# Nanobody design against a bacterial relaxase domain

The target was a bacterial relaxase/mobilization nuclease domain protein, and the binder was a 126-residue nanobody. All structures and binding outcomes here were predicted by computation, not measured.

Target sequence: MGATITSKGRKKNLSSLLQYAANPSKKEKCVAVSGINCSDDSEEALQEMNLVRTKMNKSKDIAQAFHVIHSFDKSTSKELSIDKMHEIAVEFAEKAFPNSQIIVASHNDKDHFHSHLVINNINMETCKRLRIDPKDLELMRKINDQVLNEHGLESVNNEYYENLEKRTNLYSNDPSKMKYGKINYQEFV

Starting nanobody: QVQLQESGGGLVQAGGSLRLSCAASGSTSSINYMGWYRQAPGKEREFVAGILRYGTTNYADSVKGRFTISRDNAKNTVYLQMNSLKPEDTAVYYCAVSRRYLFDWEEALGSRYVYWGQGTQVTVSS

Predicted starting complex, target first:
Amino acid sequence: MGATITSKGRKKNLSSLLQYAANPSKKEKCVAVSGINCSDDSEEALQEMNLVRTKMNKSKDIAQAFHVIHSFDKSTSKELSIDKMHEIAVEFAEKAFPNSQIIVASHNDKDHFHSHLVINNINMETCKRLRIDPKDLELMRKINDQVLNEHGLESVNNEYYENLEKRTNLYSNDPSKMKYGKINYQEFV
Amino acid sequence: QVQLQESGGGLVQAGGSLRLSCAASGSTSSINYMGWYRQAPGKEREFVAGILRYGTTNYADSVKGRFTISRDNAKNTVYLQMNSLKPEDTAVYYCAVSRRYLFDWEEALGSRYVYWGQGTQVTVSS
Repeated sequence: MGATITSKGRKKNLSSLLQYAANPSKKEKCVAVSGINCSDDSEEALQEMNLVRTKMNKSKDIAQAFHVIHSFDKSTSKELSIDKMHEIAVEFAEKAFPNSQIIVASHNDKDHFHSHLVINNINMETCKRLRIDPKDLELMRKINDQVLNEHGLESVNNEYYENLEKRTNLYSNDPSKMKYGKINYQEFV
Repeated sequence: QVQLQESGGGLVQAGGSLRLSCAASGSTSSINYMGWYRQAPGKEREFVAGILRYGTTNYADSVKGRFTISRDNAKNTVYLQMNSLKPEDTAVYYCAVSRRYLFDWEEALGSRYVYWGQGTQVTVSS
């Protein structure tokens, strides 16, 4: 019982991603939004992210954001409050993507609670575009396990992730290749 | 953009009860954090109790078991039920709200994203 990480990979259109994840007109789905190093308002966050990304580094990389989903399983989603699950998702985002601008938009429209992490494609400390490789995904899983343990929750065991990796390709720079299993490794790069 | 109206303070005997309320108005969509803080004369403002949008609460150790925080999201109003009051509870009580989720309950004391009420005096006589 716990939470899992799914990468949706690199996204070329930050505006569309924020509207999908945090659009208040779809508020039956989106129950909580937090900004990390940016406004909690998705329209303001969009402007801030665009400005920071383009001013800090001119790059040929056309991706504007990374998209990660943090998902609680069904039984945990019923036992925890929305506040607690959103807190855990925000803490994971802060630890997994330090020095990044992130919108965390939590949805409660299915049998399980999940949070969209919309990460601006720039590291504000290094001023470089993000690189996410297979070692980074493994680190994200360890960070998620640590955050869950700090909140008294069981982590997803290594057997689950090992089985998922056996069924899916390793990371690549082509997001379309990472669409198997719960962790979509192809969308990290 | 957010205006706060506190009420319910006053003078009460030790062992008595009071109920504070604070109504938020203005740009009140998605108030994710509400809390109560207090400041006794000559002391720093300190955390008393806080509540998140979906009901998660926390209390300072000094008030646990005696105080109960609650909120009515439809009215954008936060309440503090204070029971078994002691002279040490004498202070000005401040309502605080934020549209941001504040998970560190003392973070509000230094945050520019928090709106503060004017305060209401609570005096507990022995």

Numbering is sequential along each chain, rather than by an antibody scheme. In the starting model, the nanobody's CDR2 loop gathered around target Asp83, a helix residue. Leu52 packed against it, Tyr54 and Gly55 hydrogen-bonded to it through their backbones, and Thr56 did so through both backbone and side chain. Tyr54 also reached target Val31 and Ile82, and Thr56 reached target Ser81.

From CDR3, Tyr101 lay against target Ala32, Asp83 and His86, while Phe103 covered target His86, Glu87 and Val90. Arg100 formed a salt bridge with target Asp40 and a hydrogen bond to the backbone of target Cys38.

Every swap was made in the nanobody, and each variant was compared with the reference, the best design up to that point.

## 1. G55Y+L109I

Gly55 in CDR2 made a backbone hydrogen bond to target Asp83, while Leu109 in CDR3 had no lasting target contact. In silico, the variant's affinity improved over the starting design, and it became the reference. Tyr55 kept the backbone bond and Ile109 stayed off the target, so their contacts do not explain the gain.

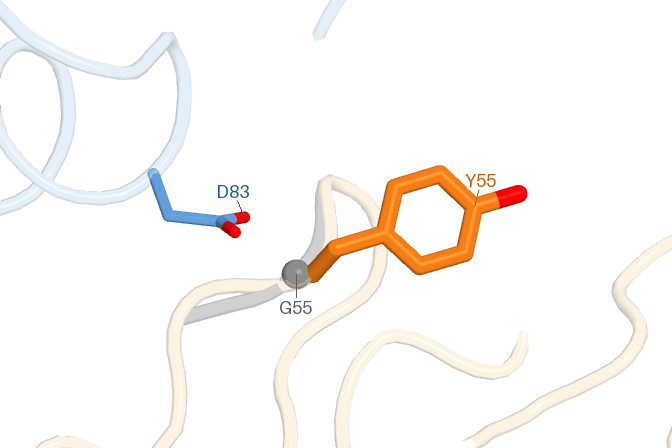
G55Y beside target Asp83, with the old residue gray, the new side chain orange and the target blue. Dashes in these pictures mark polar contacts in a single prediction; the discussion ignores those that don't recur across predictions.

## 2. Y101V+F103I

Tyr101 packed against target Ala32, Asp83 and His86 and hydrogen-bonded to Asp83; Phe103 covered target His86, Glu87 and Val90. Predicted binding deteriorated sharply, and no reliable complex emerged. Short branched side chains probably could not cover the same surface as the rings, and valine has no hydroxyl to offer the aspartate.

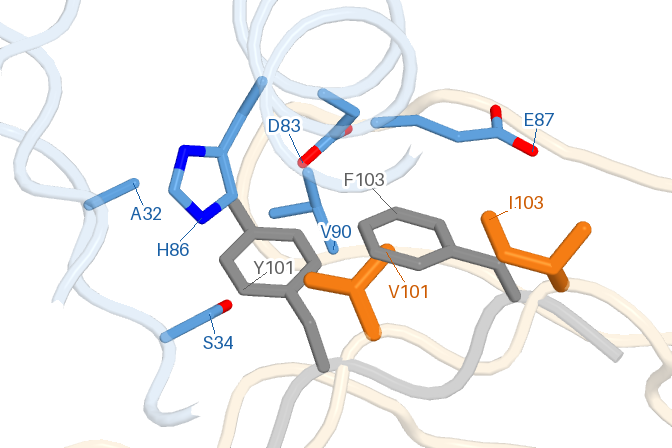
Y101V+F103I overlaid on the reference pose, with target Ala32, Asp83, His86, Glu87 and Val90.

## 3. L52R+Y54F

Leu52 rested on target Asp83. Tyr54 packed against target Val31, Ile82 and Asp83, with its side chain hydrogen-bonded to the Val31 backbone. Binding was predicted to be much weaker, and the nanobody's placement became uncertain. Phenylalanine lacks the hydroxyl for that bond, and arginine may have disturbed the loop despite a charge that complements aspartate.

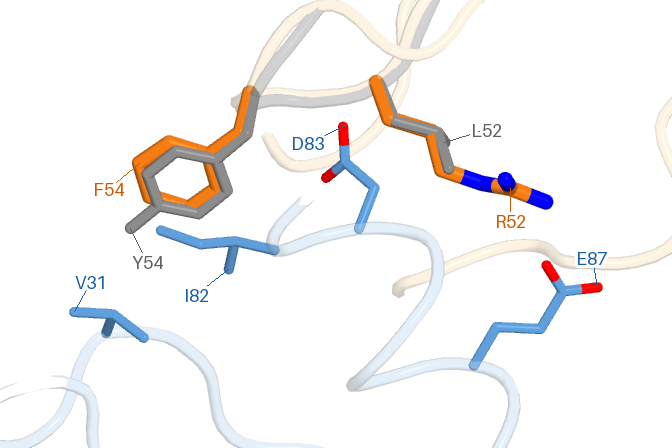
L52R+Y54F overlaid on the reference pose, near target Val31, Ile82, Asp83 and Glu87.

## 4. Y54S+Y55R

Tyr54 bridged the target's strand at Val31 and its helix at Ile82 and Asp83, while Tyr55 bonded to Asp83 through its backbone. Computed affinity fell far below the reference, without a dependable pose. Serine retains a hydroxyl but is probably too short to span that gap; the arginine's share in the loss is unknown.

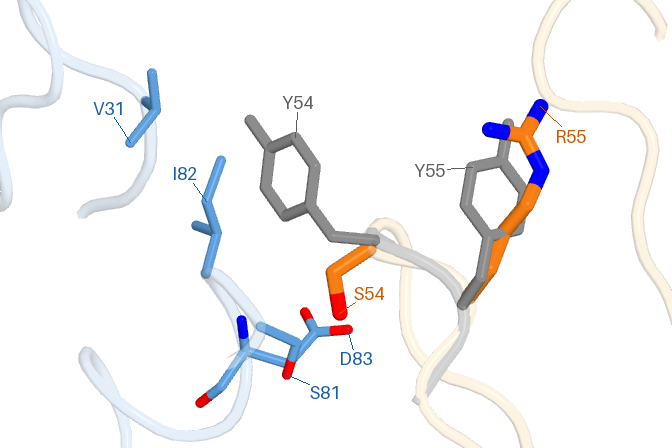
Y54S+Y55R overlaid on the reference pose, near target Val31, Ser81, Ile82 and Asp83.

## 5. Y55L+Y101N

Tyr55 met target Asp83 only through its backbone, whereas Tyr101 used its side chain against target Ala32, Asp83 and His86. Modelled binding deteriorated greatly, leaving no trustworthy arrangement. Leucine could in principle keep the backbone bond, so suspicion falls more on asparagine, which can donate hydrogen bonds but lacks tyrosine's reach and flat surface.

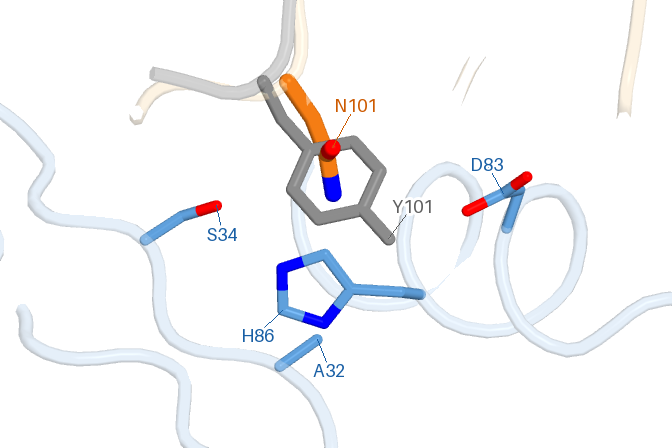
Y101N with target Ala32, Ser34, Asp83 and His86.

## 6. L52G+Y54F

Leu52 packed on target Asp83, and the Tyr54 hydroxyl bonded to the backbone of target Val31. Expected binding was far weaker, and the complex could not be placed reliably. Glycine removes the packing side chain and may loosen CDR2. Since Y54F also appeared in variant 3, the missing hydroxyl is a plausible common cause, though it was not isolated.

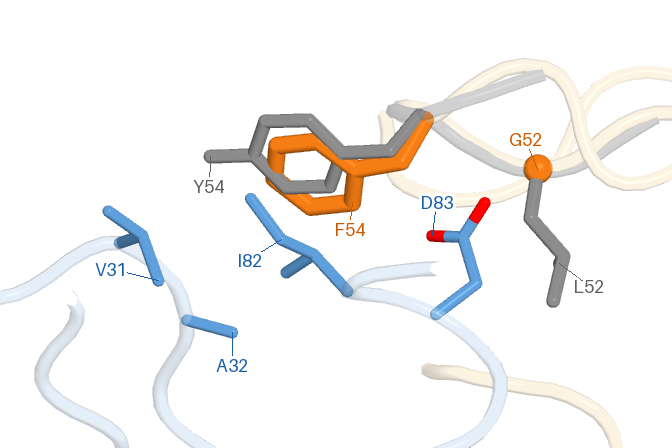
L52G+Y54F overlaid on the reference pose, near target Val31, Ala32, Ile82 and Asp83.

## 7. R53M+E106L

Arg53 in CDR2 only grazed target Val31 and Asp83, and Glu106 in CDR3 made no persistent target contact. In silico, affinity rose above the reference, and this variant took its place, carrying G55Y and L109I along. Met53 merely brushed Asp83, and Leu106 remained off the target. Replacing these charges with nonpolar groups may have steadied the loops, but no new contact at either position accounts for the gain.

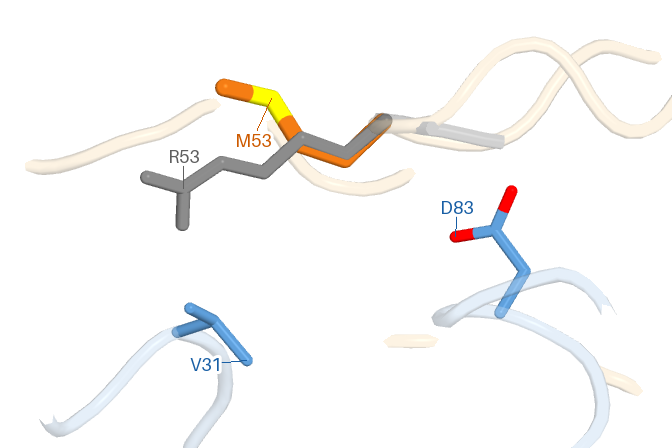
R53M beside target Val31 and Asp83.

## 8. R100L+F103A

In this reference, Arg100 hydrogen-bonded to the backbones of target Gly35 and Cys38, and Phe103 lay on target His86, Glu87 and Val90. Predicted binding deteriorated severely, with no convincing docking. Leucine's side chain cannot donate hydrogen bonds and alanine covers little of the helix, so CDR3 likely lost its hold in both places.

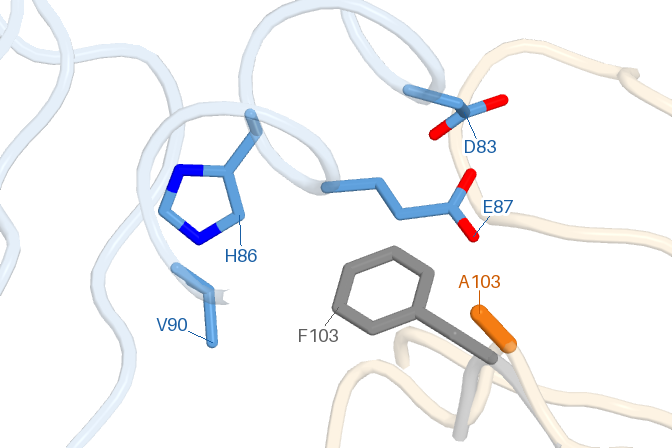
F103A overlaid on the reference pose, facing target Asp83, His86, Glu87 and Val90.

## 9. L52R+F103V

Leu52 touched target Asp83, while Phe103 sat farther along that helix, on His86, Glu87 and Val90. Binding was computed to be much weaker, and the pose was unresolved. Valine is hydrophobic but probably too small to stand in for the ring. Arg52 may have contributed too, as in variant 3.

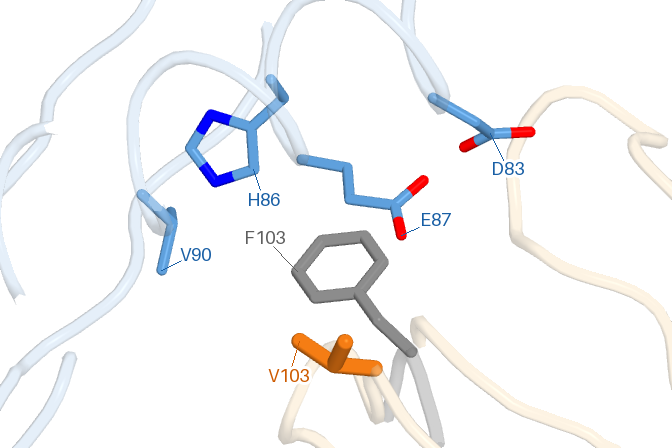
F103V overlaid on the reference pose, facing target Asp83, His86, Glu87 and Val90.

## 10. L52M+Y55M

Leu52 packed against target Asp83, and Tyr55 made a backbone bond to it. The variant's modelled affinity declined relative to the reference. The methionines preserved both interactions, but the nanobody's Arg100 lost its bond to the backbone of target Gly35. These more flexible side chains may have shifted how the nanobody sat, with consequences as far away as CDR3.

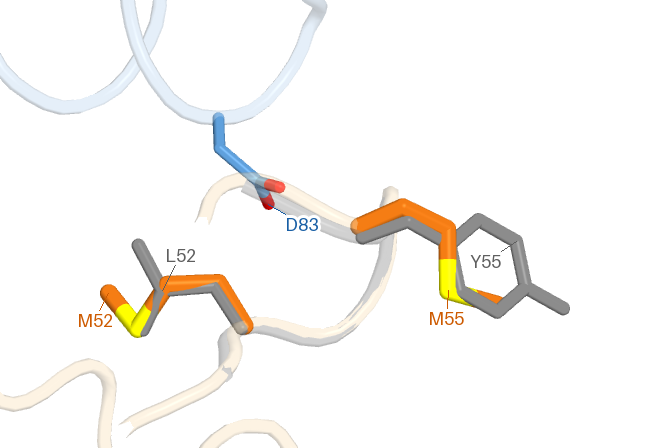
L52M+Y55M around target Asp83.

## 11. M53R+R112K

Met53 made only glancing contact with target Asp83, and Arg112 in CDR3 had no sustained target contact. Predicted binding deteriorated markedly, and no clear pose remained. Direct contacts do not explain this. Earlier designs docked with Arg53, so its effect may depend on the surrounding sequence, or Arg112 may have supported the shape of CDR3.

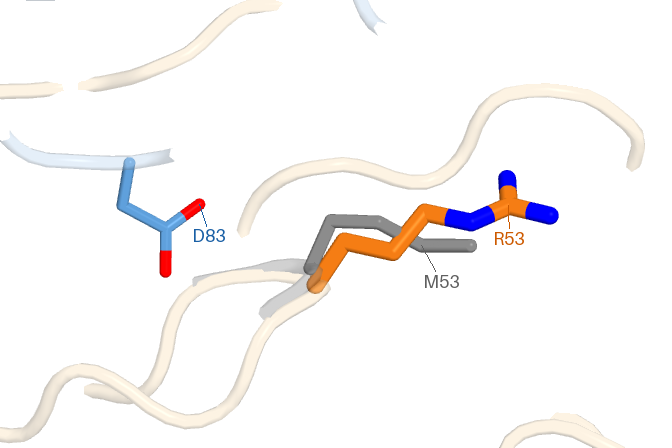
M53R overlaid on the reference pose, beside target Asp83.

## 12. T56I+Y101F

Thr56 hydrogen-bonded to target Ser81 and Asp83, and Tyr101 bonded to Asp83 while packing on it and on target Ala32 and His86. Expected binding was far weaker, with the orientation left in doubt. Both swaps remove a hydroxyl, probably leaving the aspartate's charge short of polar partners.

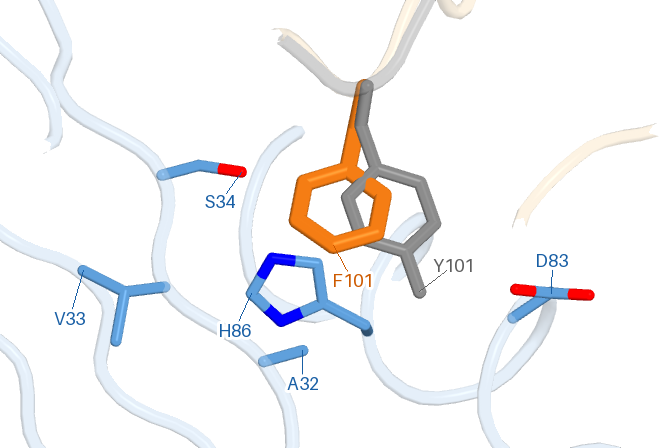
Y101F overlaid on the reference pose, with target Ala32, Val33, Ser34, Asp83 and His86.

## 13. Y54L+T56N

Tyr54 bonded to the target's Val31 backbone and packed on Val31, Ile82 and Asp83; Thr56 bonded to target Ser81 and Asp83. In silico, affinity dropped well below the reference, and no credible complex formed. Leucine cannot make the Val31 bond, and asparagine, although polar, may not reproduce threonine's geometry.

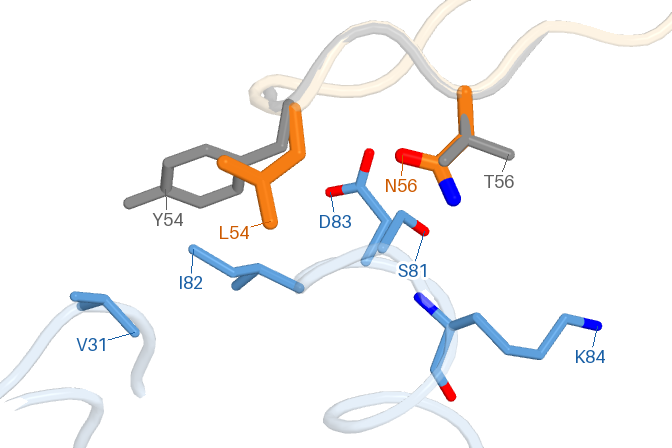
Y54L+T56N overlaid on the reference pose, near target Val31, Ser81, Ile82, Asp83 and Lys84.

## 14. L52R+F103A

Leu52 lay against target Asp83, and Phe103 against target His86, Glu87 and Val90. Computed binding deteriorated steeply, without a settled pose. As in variant 9, an arginine in CDR2 accompanied a smaller residue in CDR3, so a poor fit at position 52 and lost packing at 103 both remain possible causes.

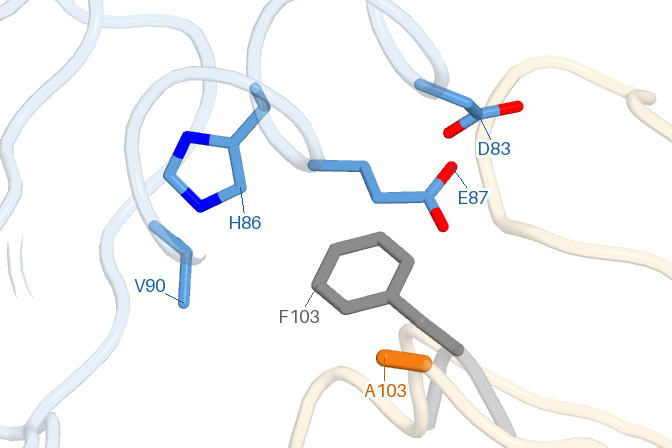
F103A overlaid on the reference pose, with target Asp83, His86, Glu87 and Val90.

## 15. Y101F+F103Y

Tyr101 contacted target Ala32, Asp83 and His86, and Phe103 contacted target His86, Glu87 and Val90. Binding was predicted to be much weaker. Phe101 still packed on Ala32 and His86 but lost both the hydrogen bond and the packing with Asp83. Tyr103 kept His86 and Glu87 but lost Val90. Aromatic rings alone were apparently insufficient: a hydroxyl seems to belong beside the aspartate, and an unsubstituted ring beside the nonpolar valine.

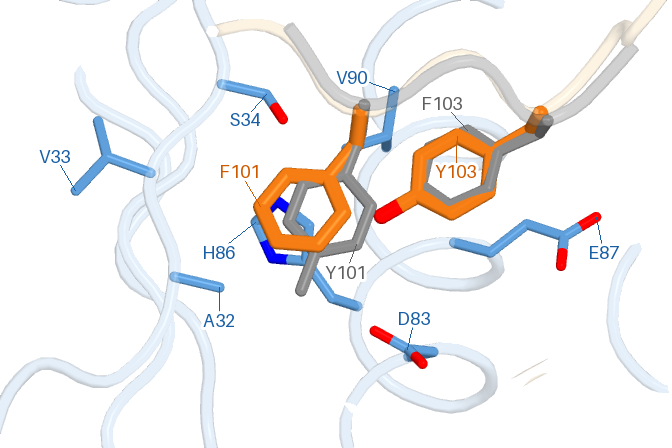
Y101F+F103Y with target Ala32, Val33, Ser34, Asp83, His86, Glu87 and Val90.

## 16. M53R+F103M

Met53 skimmed target Asp83, while Phe103 packed on target His86, Glu87 and Val90. Modelled affinity declined far below the reference, and the placement was unreliable. Methionine may be too flexible to replace a flat ring, but M53R also accompanied the loss in variant 11, so either swap could be responsible.

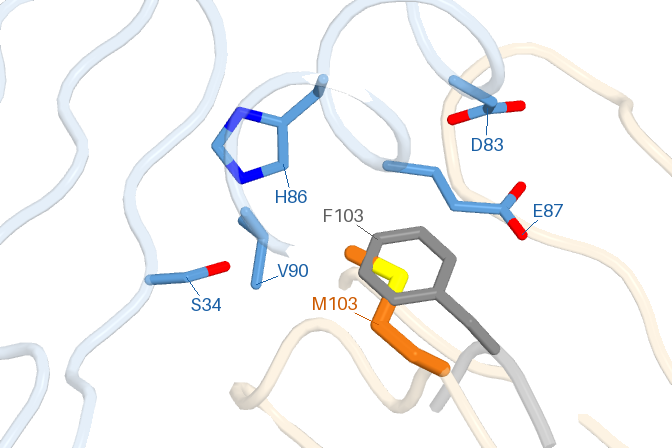
F103M with target Ser34, Asp83, His86, Glu87 and Val90.

## The resulting design

The best design was variant 7, carrying R53M+G55Y+E106L+L109I. Its predicted binding was far better than that of the start, with moderate confidence in the modelled interface.

Final nanobody: QVQLQESGGGLVQAGGSLRLSCAASGSTSSINYMGWYRQAPGKEREFVAGILMYYTTNYADSVKGRFTISRDNAKNTVYLQMNSLKPEDTAVYYCAVSRRYLFDWLEAIGSRYVYWGQGTQVTVSS

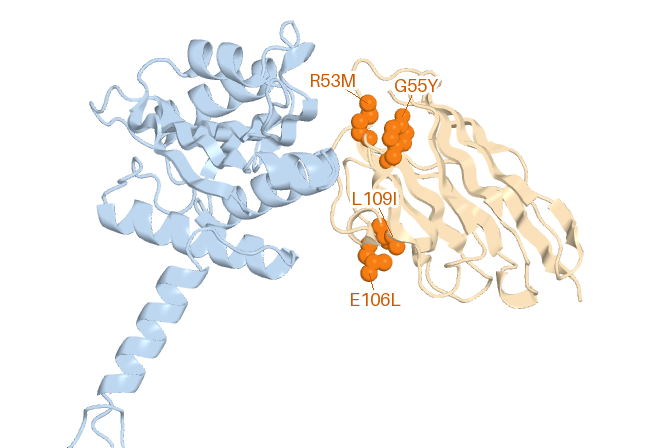
The whole final complex, with the target pale blue, the nanobody pale orange and the changed side chains as orange spheres.

## What this target wants from a binder

The predictions favored surrounding target Asp83 with neutral hydrogen-bond donors: the nanobody's backbone at positions 54 to 56 and the hydroxyls of Thr56 and Tyr101, with Leu52 packed alongside. They also favored Tyr54, long enough to reach the target's Val31 backbone; Arg100, donating to the target's backbone at Gly35 and Cys38; and Phe103, a nonpolar ring across target His86, Glu87 and Val90.

The predicted gains came from positions with little or no side-chain contact, where Met53, Tyr55, Leu106 and Ile109 were retained. The predictions argued against shrinking the interface aromatics, removing their hydroxyls or Thr56's, adding a hydroxyl at 103, or introducing arginine into CDR2 simply because the target surface is acidic. Because the swaps came in pairs, these preferences remain inferences for any single position.